# Reshaping a minibinder against a miraculin-like protein

The starting design is an 80-residue minibinder with four helices, set against a miraculin-like protein from Salicaceae.

Target sequence: MRIPKLTFSFLLFALTAISFQGAIDAQGPKDAVVDSDDNEVLLGLDYYIAITSPFDGMSLAMEASCPPPVVHRNNLSLLPIKFSSVVDSNDNVVREDTSLNLEFNVELNNSDCNVPAVWKVEFNASMKQWLVMIGGDRSHNRFQIAKACPYRKYFYQLRYCPVLGSIQFPCVTVRSLFKNRLNYMALNGDPIAVVLGQLVSST

Starting design: GRRYDSFDDFKDAMYERAEEILEARGASEEARHVVLINLDRALKFMAENGPDELEALYQSDDVDDDMDDQAEIFIDALLA

Predicted starting complex, target first:
Amino acid sequence: MRIPKLTFSFLLFALTAISFQGAIDAQGPKDAVVDSDDNEVLLGLDYYIAITSPFDGMSLAMEASCPPPVVHRNNLSLLPIKFSSVVDSNDNVVREDTSLNLEFNVELNNSDCNVPAVWKVEFNASMKQWLVMIGGDRSHNRFQIAKACPYRKYFYQLRYCPVLGSIQFPCVTVRSLFKNRLNYMALNGDPIAVVLGQLVSST
Amino acid sequence: GRRYDSFDDFKDAMYERAEEILEARGASEEARHVVLINLDRALKFMAENGPDELEALYQSDDVDDDMDDQAEIFIDALLA
Repeated sequence: MRIPKLTFSFLLFALTAISFQGAIDAQGPKDAVVDSDDNEVLLGLDYYIAITSPFDGMSLAMEASCPPPVVHRNNLSLLPIKFSSVVDSNDNVVREDTSLNLEFNVELNNSDCNVPAVWKVEFNASMKQWLVMIGGDRSHNRFQIAKACPYRKYFYQLRYCPVLGSIQFPCVTVRSLFKNRLNYMALNGDPIAVVLGQLVSST
Repeated sequence: GRRYDSFDDFKDAMYERAEEILEARGASEEARHVVLINLDRALKFMAENGPDELEALYQSDDVDDDMDDQAEIFIDALLA
């Protein structure tokens, strides 16, 4: 009679430990996400997402690849973002810990890279990193916005939430990975917090 | 068996084994994302919370012999 090899699974042990931490975060009524003027963030409107200053915000590194990765830059190439959801709601408010799409409001004039400006996460083989890219699908709703700090209003984290069928797996915080003189939005790197600002119509 | 000189080499090898299994099963893109992102989270947790234990693990002579089993068990648990 052969006794099966008793194999300790170090990967499952580690994932179980992480899952206990993640389960604590799933709870409660969903607060509205607010911008820096204390207004509720609304689906379908343009916002800037800023990091360390109003000039350090989301952009695309068209020079890096197609589809281009989402980066943050401290310059004038910041791009407006709108939020959407496939689930209709009564009030069109972006809410914390709800699944959303992010999409740059931009027209890509590069004929070599005609992809939807919808955010997604993909593995970049040359960097060996999970990056936030464009070229996603509006039907997927894989992102969430969560409070970055329980004591600081207006500071949020972006999170990516893997889904298989109807099951949402624990979310991973989007971070800043500095490499090759670019600040990639990625699933690894330095933690960041973001502030949302509505587009100002004065030019 | 094989041993690994660095965590990065070990991580790369775990990814390759998981990718091979997922491809052989015809896993959907969603299943690949769930498995591989959580594999990264598990390995990162081990590196942050038990770096000496992790180093002892991937520098052992027999770690490479167990990697397919570890990847199979992990994939089965996540996709069950």

Binder helix 2 runs through the middle of the interface. On one side it meets a patch formed by target W130, Y160, P162 and L187. On the other, with help from the remaining helices, it holds a hydrophobic target helix running from F10 to Q21.

All structures and binding effects described here come from prediction rather than experiment. Each round makes substitutions in the working design, the best so far, and is compared with it.

## The start of the target helix

Round 1 makes F45Y + Q70E and is expected to enhance affinity. Binder Y45 covers target A14, A17 and I18, as phenylalanine did. E70 keeps the glutamine's hydrogen bond to target S9, but trades one to the target backbone at F8 for bonds at F10 and L11. A carboxylate suits the exposed NH groups at the start of a helix, which may explain the gain, though neither substitution is tested alone. Both enter the working design.

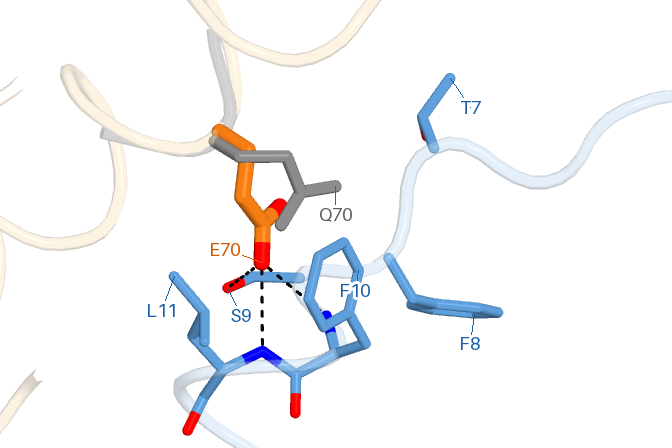
Q70E beside target S9, F10 and L11, with the old side chain gray, the new one orange and target residues blue. Only one of the repeated predictions is pictured each time, with dashes for its possible hydrogen bonds; the text goes by what most predictions agree on, which may be fewer bonds.

Round 2, D12N + M14L + E30K, is a much poorer predicted binder, and no reliable placement emerges. Binder D12 and E30 formed salt bridges with target K128 and R142, respectively, while M14 only grazed target L11. Neutralizing one acid and reversing the other's charge plausibly costs both bridges.

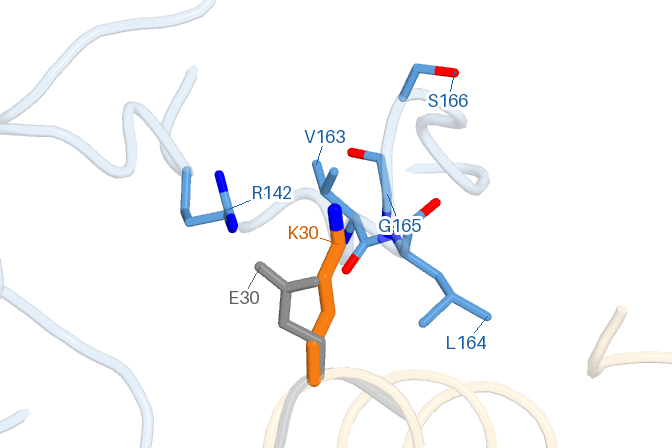
E30K laid onto the earlier pose, near target R142, L164 and G165.

With D40V + E70N in round 3, computed binding drops sharply and the pose becomes uncertain. Binder D40 had no steady target contact. Asparagine at 70 is shorter than glutamate and uncharged, so it may cap the target helix less well, but D40V could share the blame.

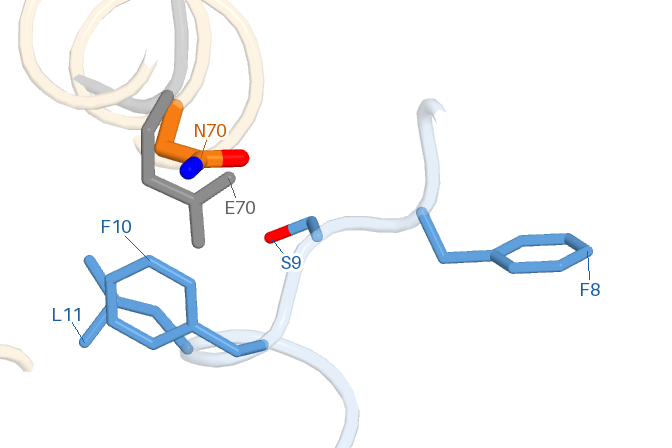
E70N laid onto the earlier pose, beside target S9, F10 and L11.

Round 4 tries L57F + E70K, which is predicted to be harmful, again without a dependable pose. Binder L57 touched target F10, where a ring might crowd the fit. Lysine at 70 cannot accept hydrogen bonds from backbone NH groups as glutamate does.

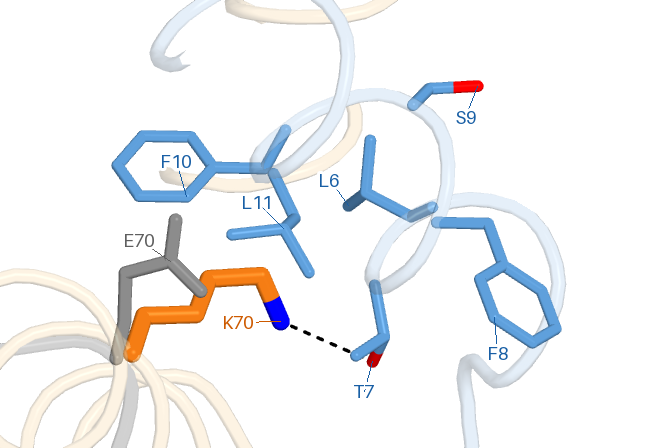
E70K near target S9, F10 and L11.

## The aromatic patch and its rim

I37Y + L57V, in round 5, leaves computed binding about the same. Binder Y37 retains isoleucine's packing on target W130, Y160, P162 and L187 and adds hydrogen bonds to the target backbone at P170 and V172. V57 still touches target F10. However, binder V34 loses target P162 and R41 loses target V172, so the gains may be offset. The pair is not kept.

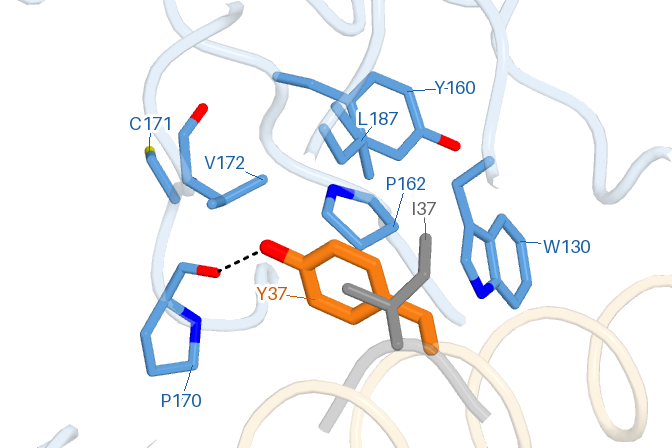
I37Y among target W130, Y160, P162, P170 and V172.

Round 6 makes Y15R + K44R, and computed binding goes up greatly. Binder R15 stays against target F123 but gives up tyrosine's packing and hydrogen bond with target W130. K44 sat near the like charge of target R175, whereas R44 hydrogen-bonds to the backbone of target L187. Binder H33 also gains a hydrogen bond to target Y160, and V34 reaches target L164. The benefit could come from either arginine or these small adjustments, and both substitutions are carried forward.

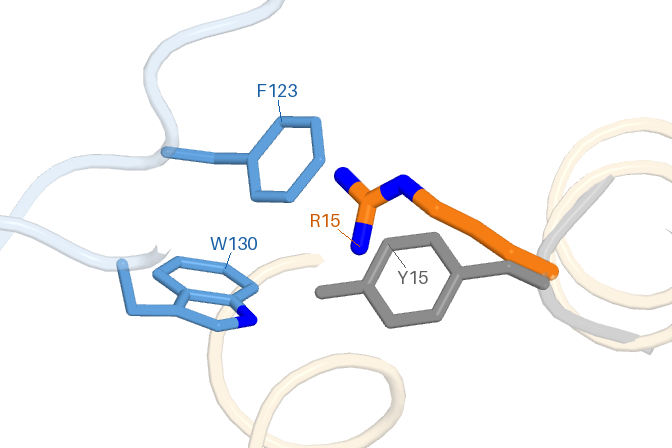
Y15R beside target F123 and W130.

In round 7, I37Y + A77F is expected to reduce affinity. Binder Y37 makes the same backbone bonds as before, and F77 extends alanine's contact with target L12 to target L15. Yet binder E30, H33 and V34 each lose a packing contact. Two larger side chains may keep helix 2 from settling closely.

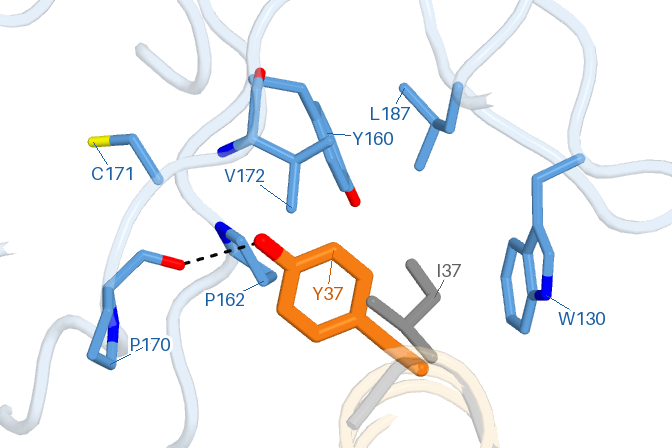
I37Y with target W130, Y160, P170, V172 and L187.

Round 8, H33N + M46L + D66F, is predicted to be very harmful. Binder N33 still hydrogen-bonds to target Y160 but lacks histidine's packing against that ring and target W130. L46 covers target F10 and A14 as methionine did. F66 trades aspartate's salt bridge with target K5 for contact with target F10, and binder E30 loses its hold on the target's V163–G165 loop. Any of these losses could matter.

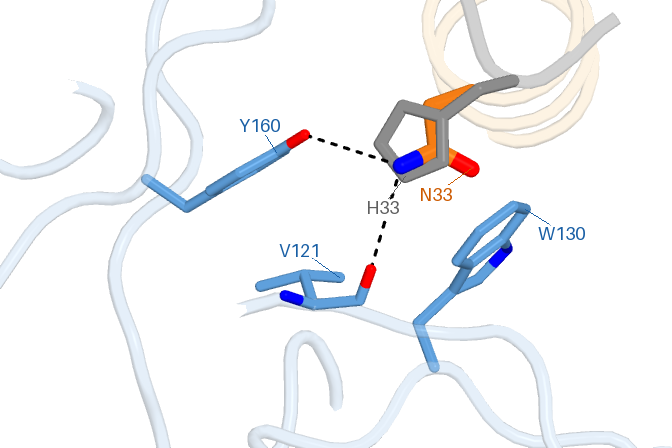
H33N near target V121, W130 and Y160.

## Hydrophobic packing along helices 2 and 4

Computed binding falls steeply with L36F + Y45Q in round 9, and the binder cannot be placed with confidence. Binder L36 lay against target W130, and Y45 against target A14, A17 and I18. Glutamine is probably a poor cover for that nonpolar stretch, and phenylalanine may fit awkwardly at 36.

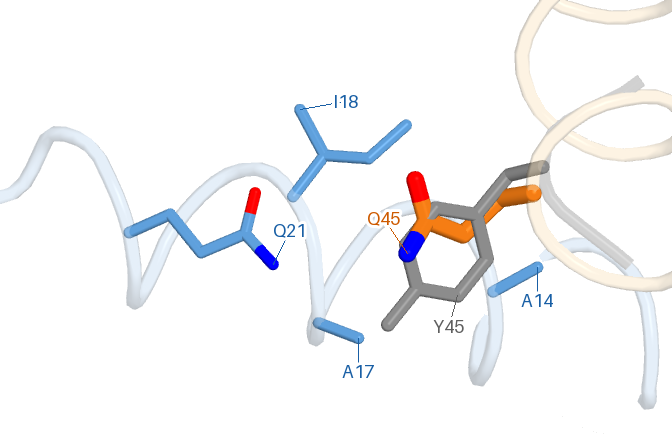
Y45Q beside target A14, A17 and I18.

Round 10 introduces V34W + E70W, giving a far poorer predicted binder with no trustworthy pose. Binder V34 nestled among target P162, L164 and F169, where tryptophan may lack room. The other tryptophan removes the carboxylate at the start of the target helix.

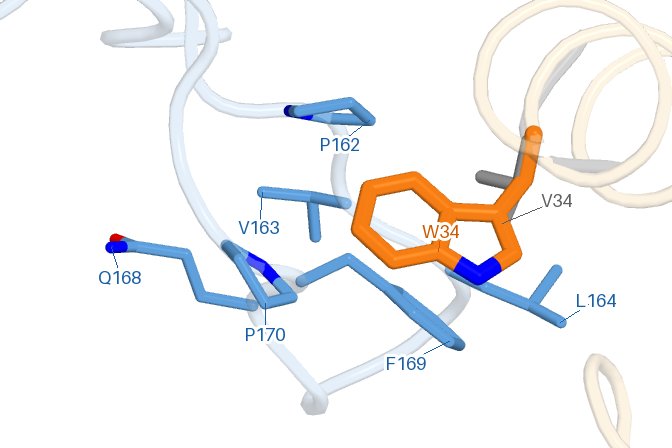
V34W laid onto the earlier pose, among target P162, L164 and F169.

For I37M + E70N in round 11, computed binding goes down. Binder M37 keeps isoleucine's partners and adds target V121, although V34 again loses target P162. N70 touches target F10 and L11 but makes none of glutamate's hydrogen bonds, supporting the idea that this position needs reach and negative charge.

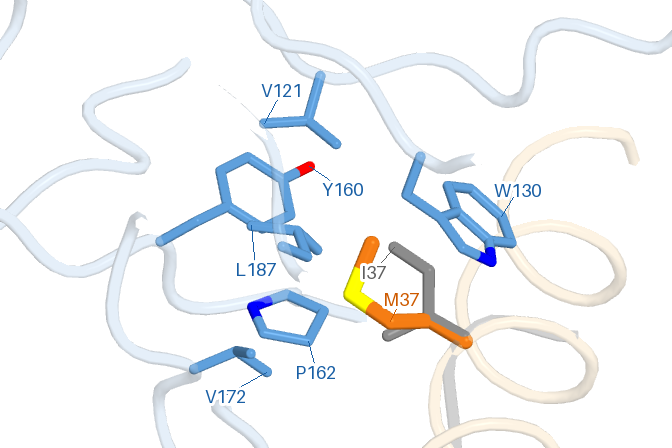
I37M among target V121, W130, Y160, P162 and L187.

Round 12, R44Q + F74Q, is expected to reduce affinity substantially. Binder Q44 loses arginine's bond to target L187. Where F74 covered target L11, L12 and L15, glutamine touches only L12. The binder shifts, loosening its hold on target A14 and I18, which suggests that the ring helps seat the target helix.

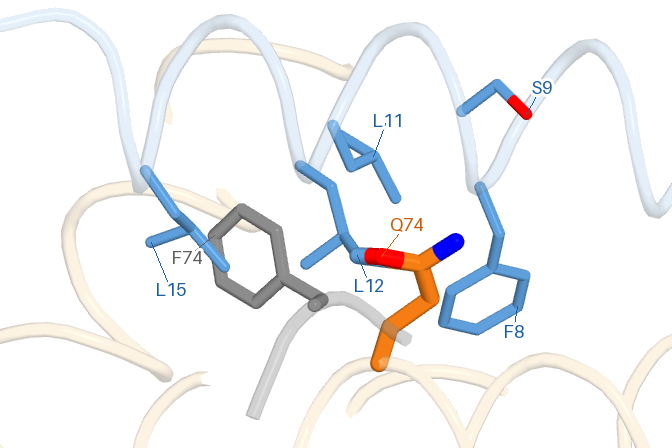
F74Q near target L11, L12 and L15.

V34A + L36Y + L39I is predicted to be severely harmful in round 13, with the binding mode left unresolved. Alanine would fill less of binder V34's niche by target P162 and F169. The two leucines touched target W130 and L11, respectively, and a ring or a β-branched side chain may fit those spots less well.

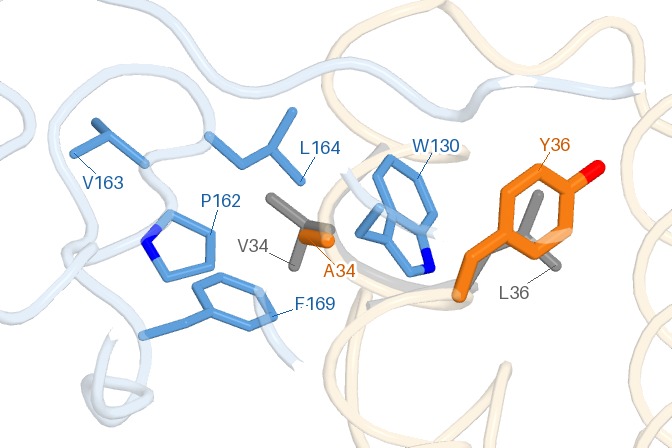
V34A and L36Y near target W130, P162, L164 and F169.

Round 14 tests M14V + I37F, and computed binding goes far down. Binder V14 loses methionine's faint contact with target L11. F37 adds target V172 to isoleucine's partners, while V34 loses target P162, as in every variant with a replacement at 37. These modest changes do not explain so large a drop.

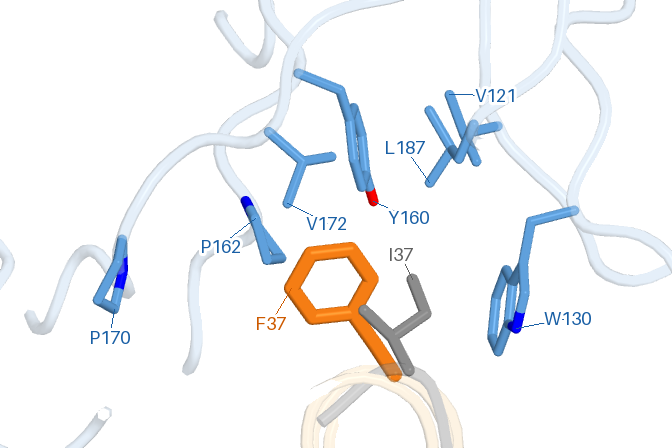
I37F among target W130, Y160, P162, V172 and L187.

## The polar edges

E30N + D40S + L57V makes round 15 a much poorer predicted binder, lacking a credible pose. Binder E30 paired with target R142 and hydrogen-bonded to the backbone of target G165, while D40 had come to touch target W130 and L57 touched target F10. Since L57V appeared in round 5 without net harm, the lost acids are the likelier causes.

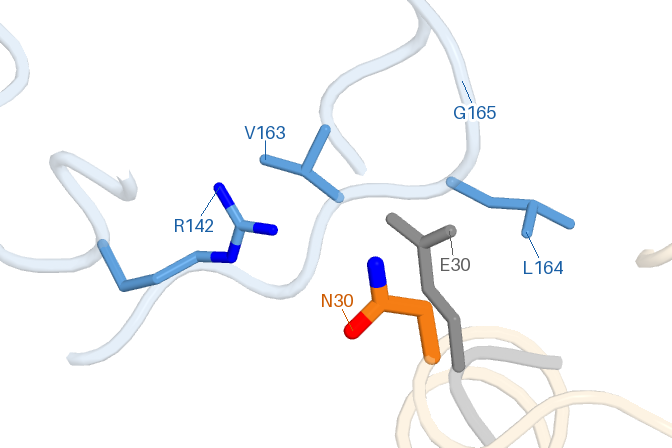
E30N near target R142 and the V163–G165 loop.

In round 16, E30Q + F74H + A77V is expected to reduce affinity greatly. Binder Q30 bonds to the backbone of target V163, but the salt bridge with target R142 is gone. H74 and V77 lose their predecessors' contacts with the target helix, and the binder shifts away from target L11, L15 and I18. A new salt bridge between binder E48 and target R175 evidently cannot compensate.

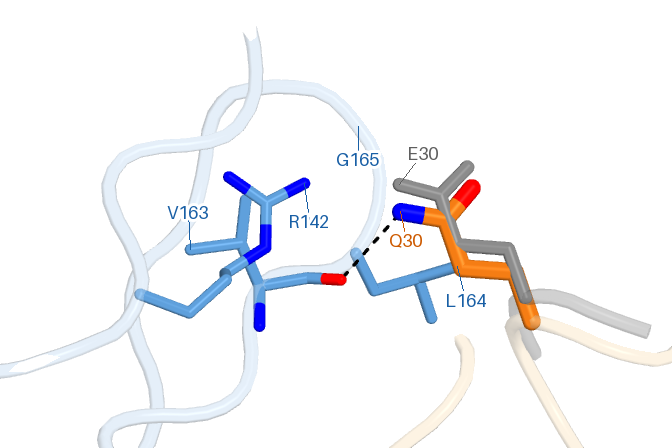
E30Q beside target R142, V163 and L164.

Round 17 makes L36H + D66I, which is predicted to do considerable harm. Binder H36 still touches target W130, though it is more polar than leucine. I66 loses aspartate's salt bridge with target K5 and finds no steady partner. Either change may be responsible.

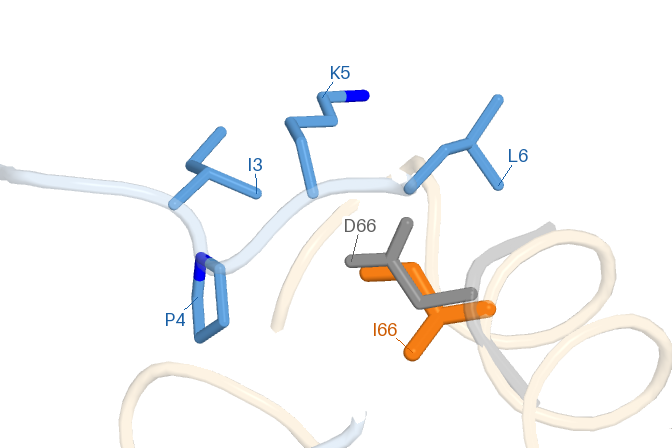
D66I near target I3, P4 and K5.

With R41Q + R44K + L57M in round 18, computed binding goes up. Binder Q41 keeps target V172 but gives up arginine's contacts with target I18 and P170. K44 loses the bond to target L187 and again sits near target R175, while M57 touches target F10 as leucine did. The contacts do not explain the gain, but they suggest that R44's bond is dispensable. All three substitutions are kept.

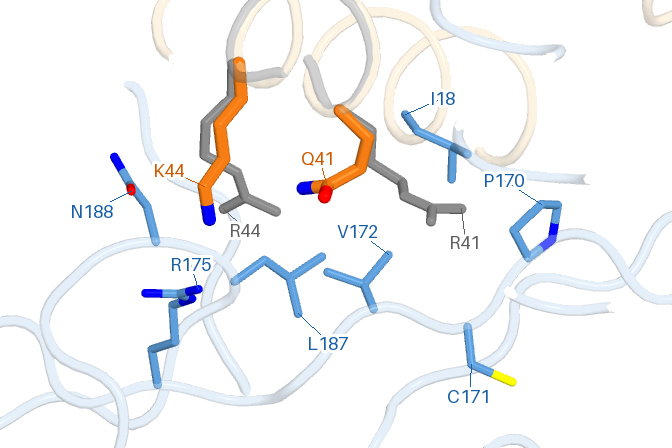
R41Q and R44K near target I18, V172, R175 and L187.

## What the target favors

The round 18 design is the best overall, a far better predicted binder than the start, with a confidently modelled interface. It carries Y15R + R41Q + F45Y + L57M + Q70E, with position 44 back to lysine.

Final design: GRRYDSFDDFKDAMRERAEEILEARGASEEARHVVLINLDQALKYMAENGPDELEAMYQSDDVDDDMDDEAEIFIDALLA

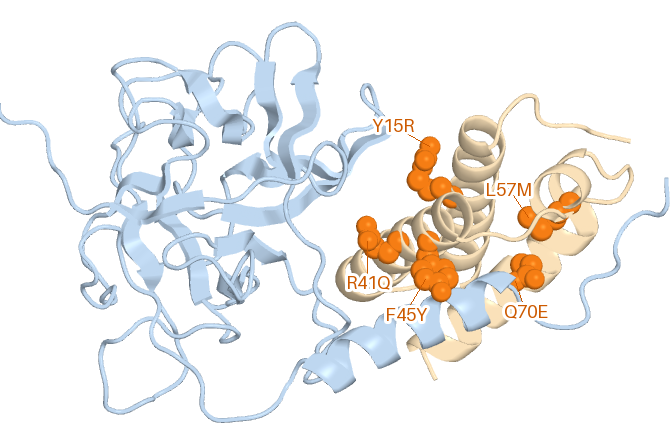
The final complex, with the target pale blue, the binder pale orange and side chains that differ from the start as orange spheres.

The predictions favor glutamate at two binder positions: 70, capping the target helix at S9 and F10, and 30, pairing with target R142. Aspartate at 12, opposite target K128, also appears worth keeping, as does aspartate at 66, although its bridge to target K5 is not seen in the final model.

Between these polar anchors, the models favor moderately sized aliphatic side chains: binder V34 against the target's P162–F169 loop, and L36 and I37 against target W130. The target helix is best covered by aromatic rings at binder 45 and 74, supported by L39, L43, M46 and M57. At the rim, the best design has arginine at 15 and glutamine at 41.

Avoid removing the anchoring acids, putting polar side chains in place of those two rings, or adding bulk at binder 34, 36 and 37 merely to gain contacts. Because substitutions always come in groups, these preferences remain inferences, best supported where several rounds agree.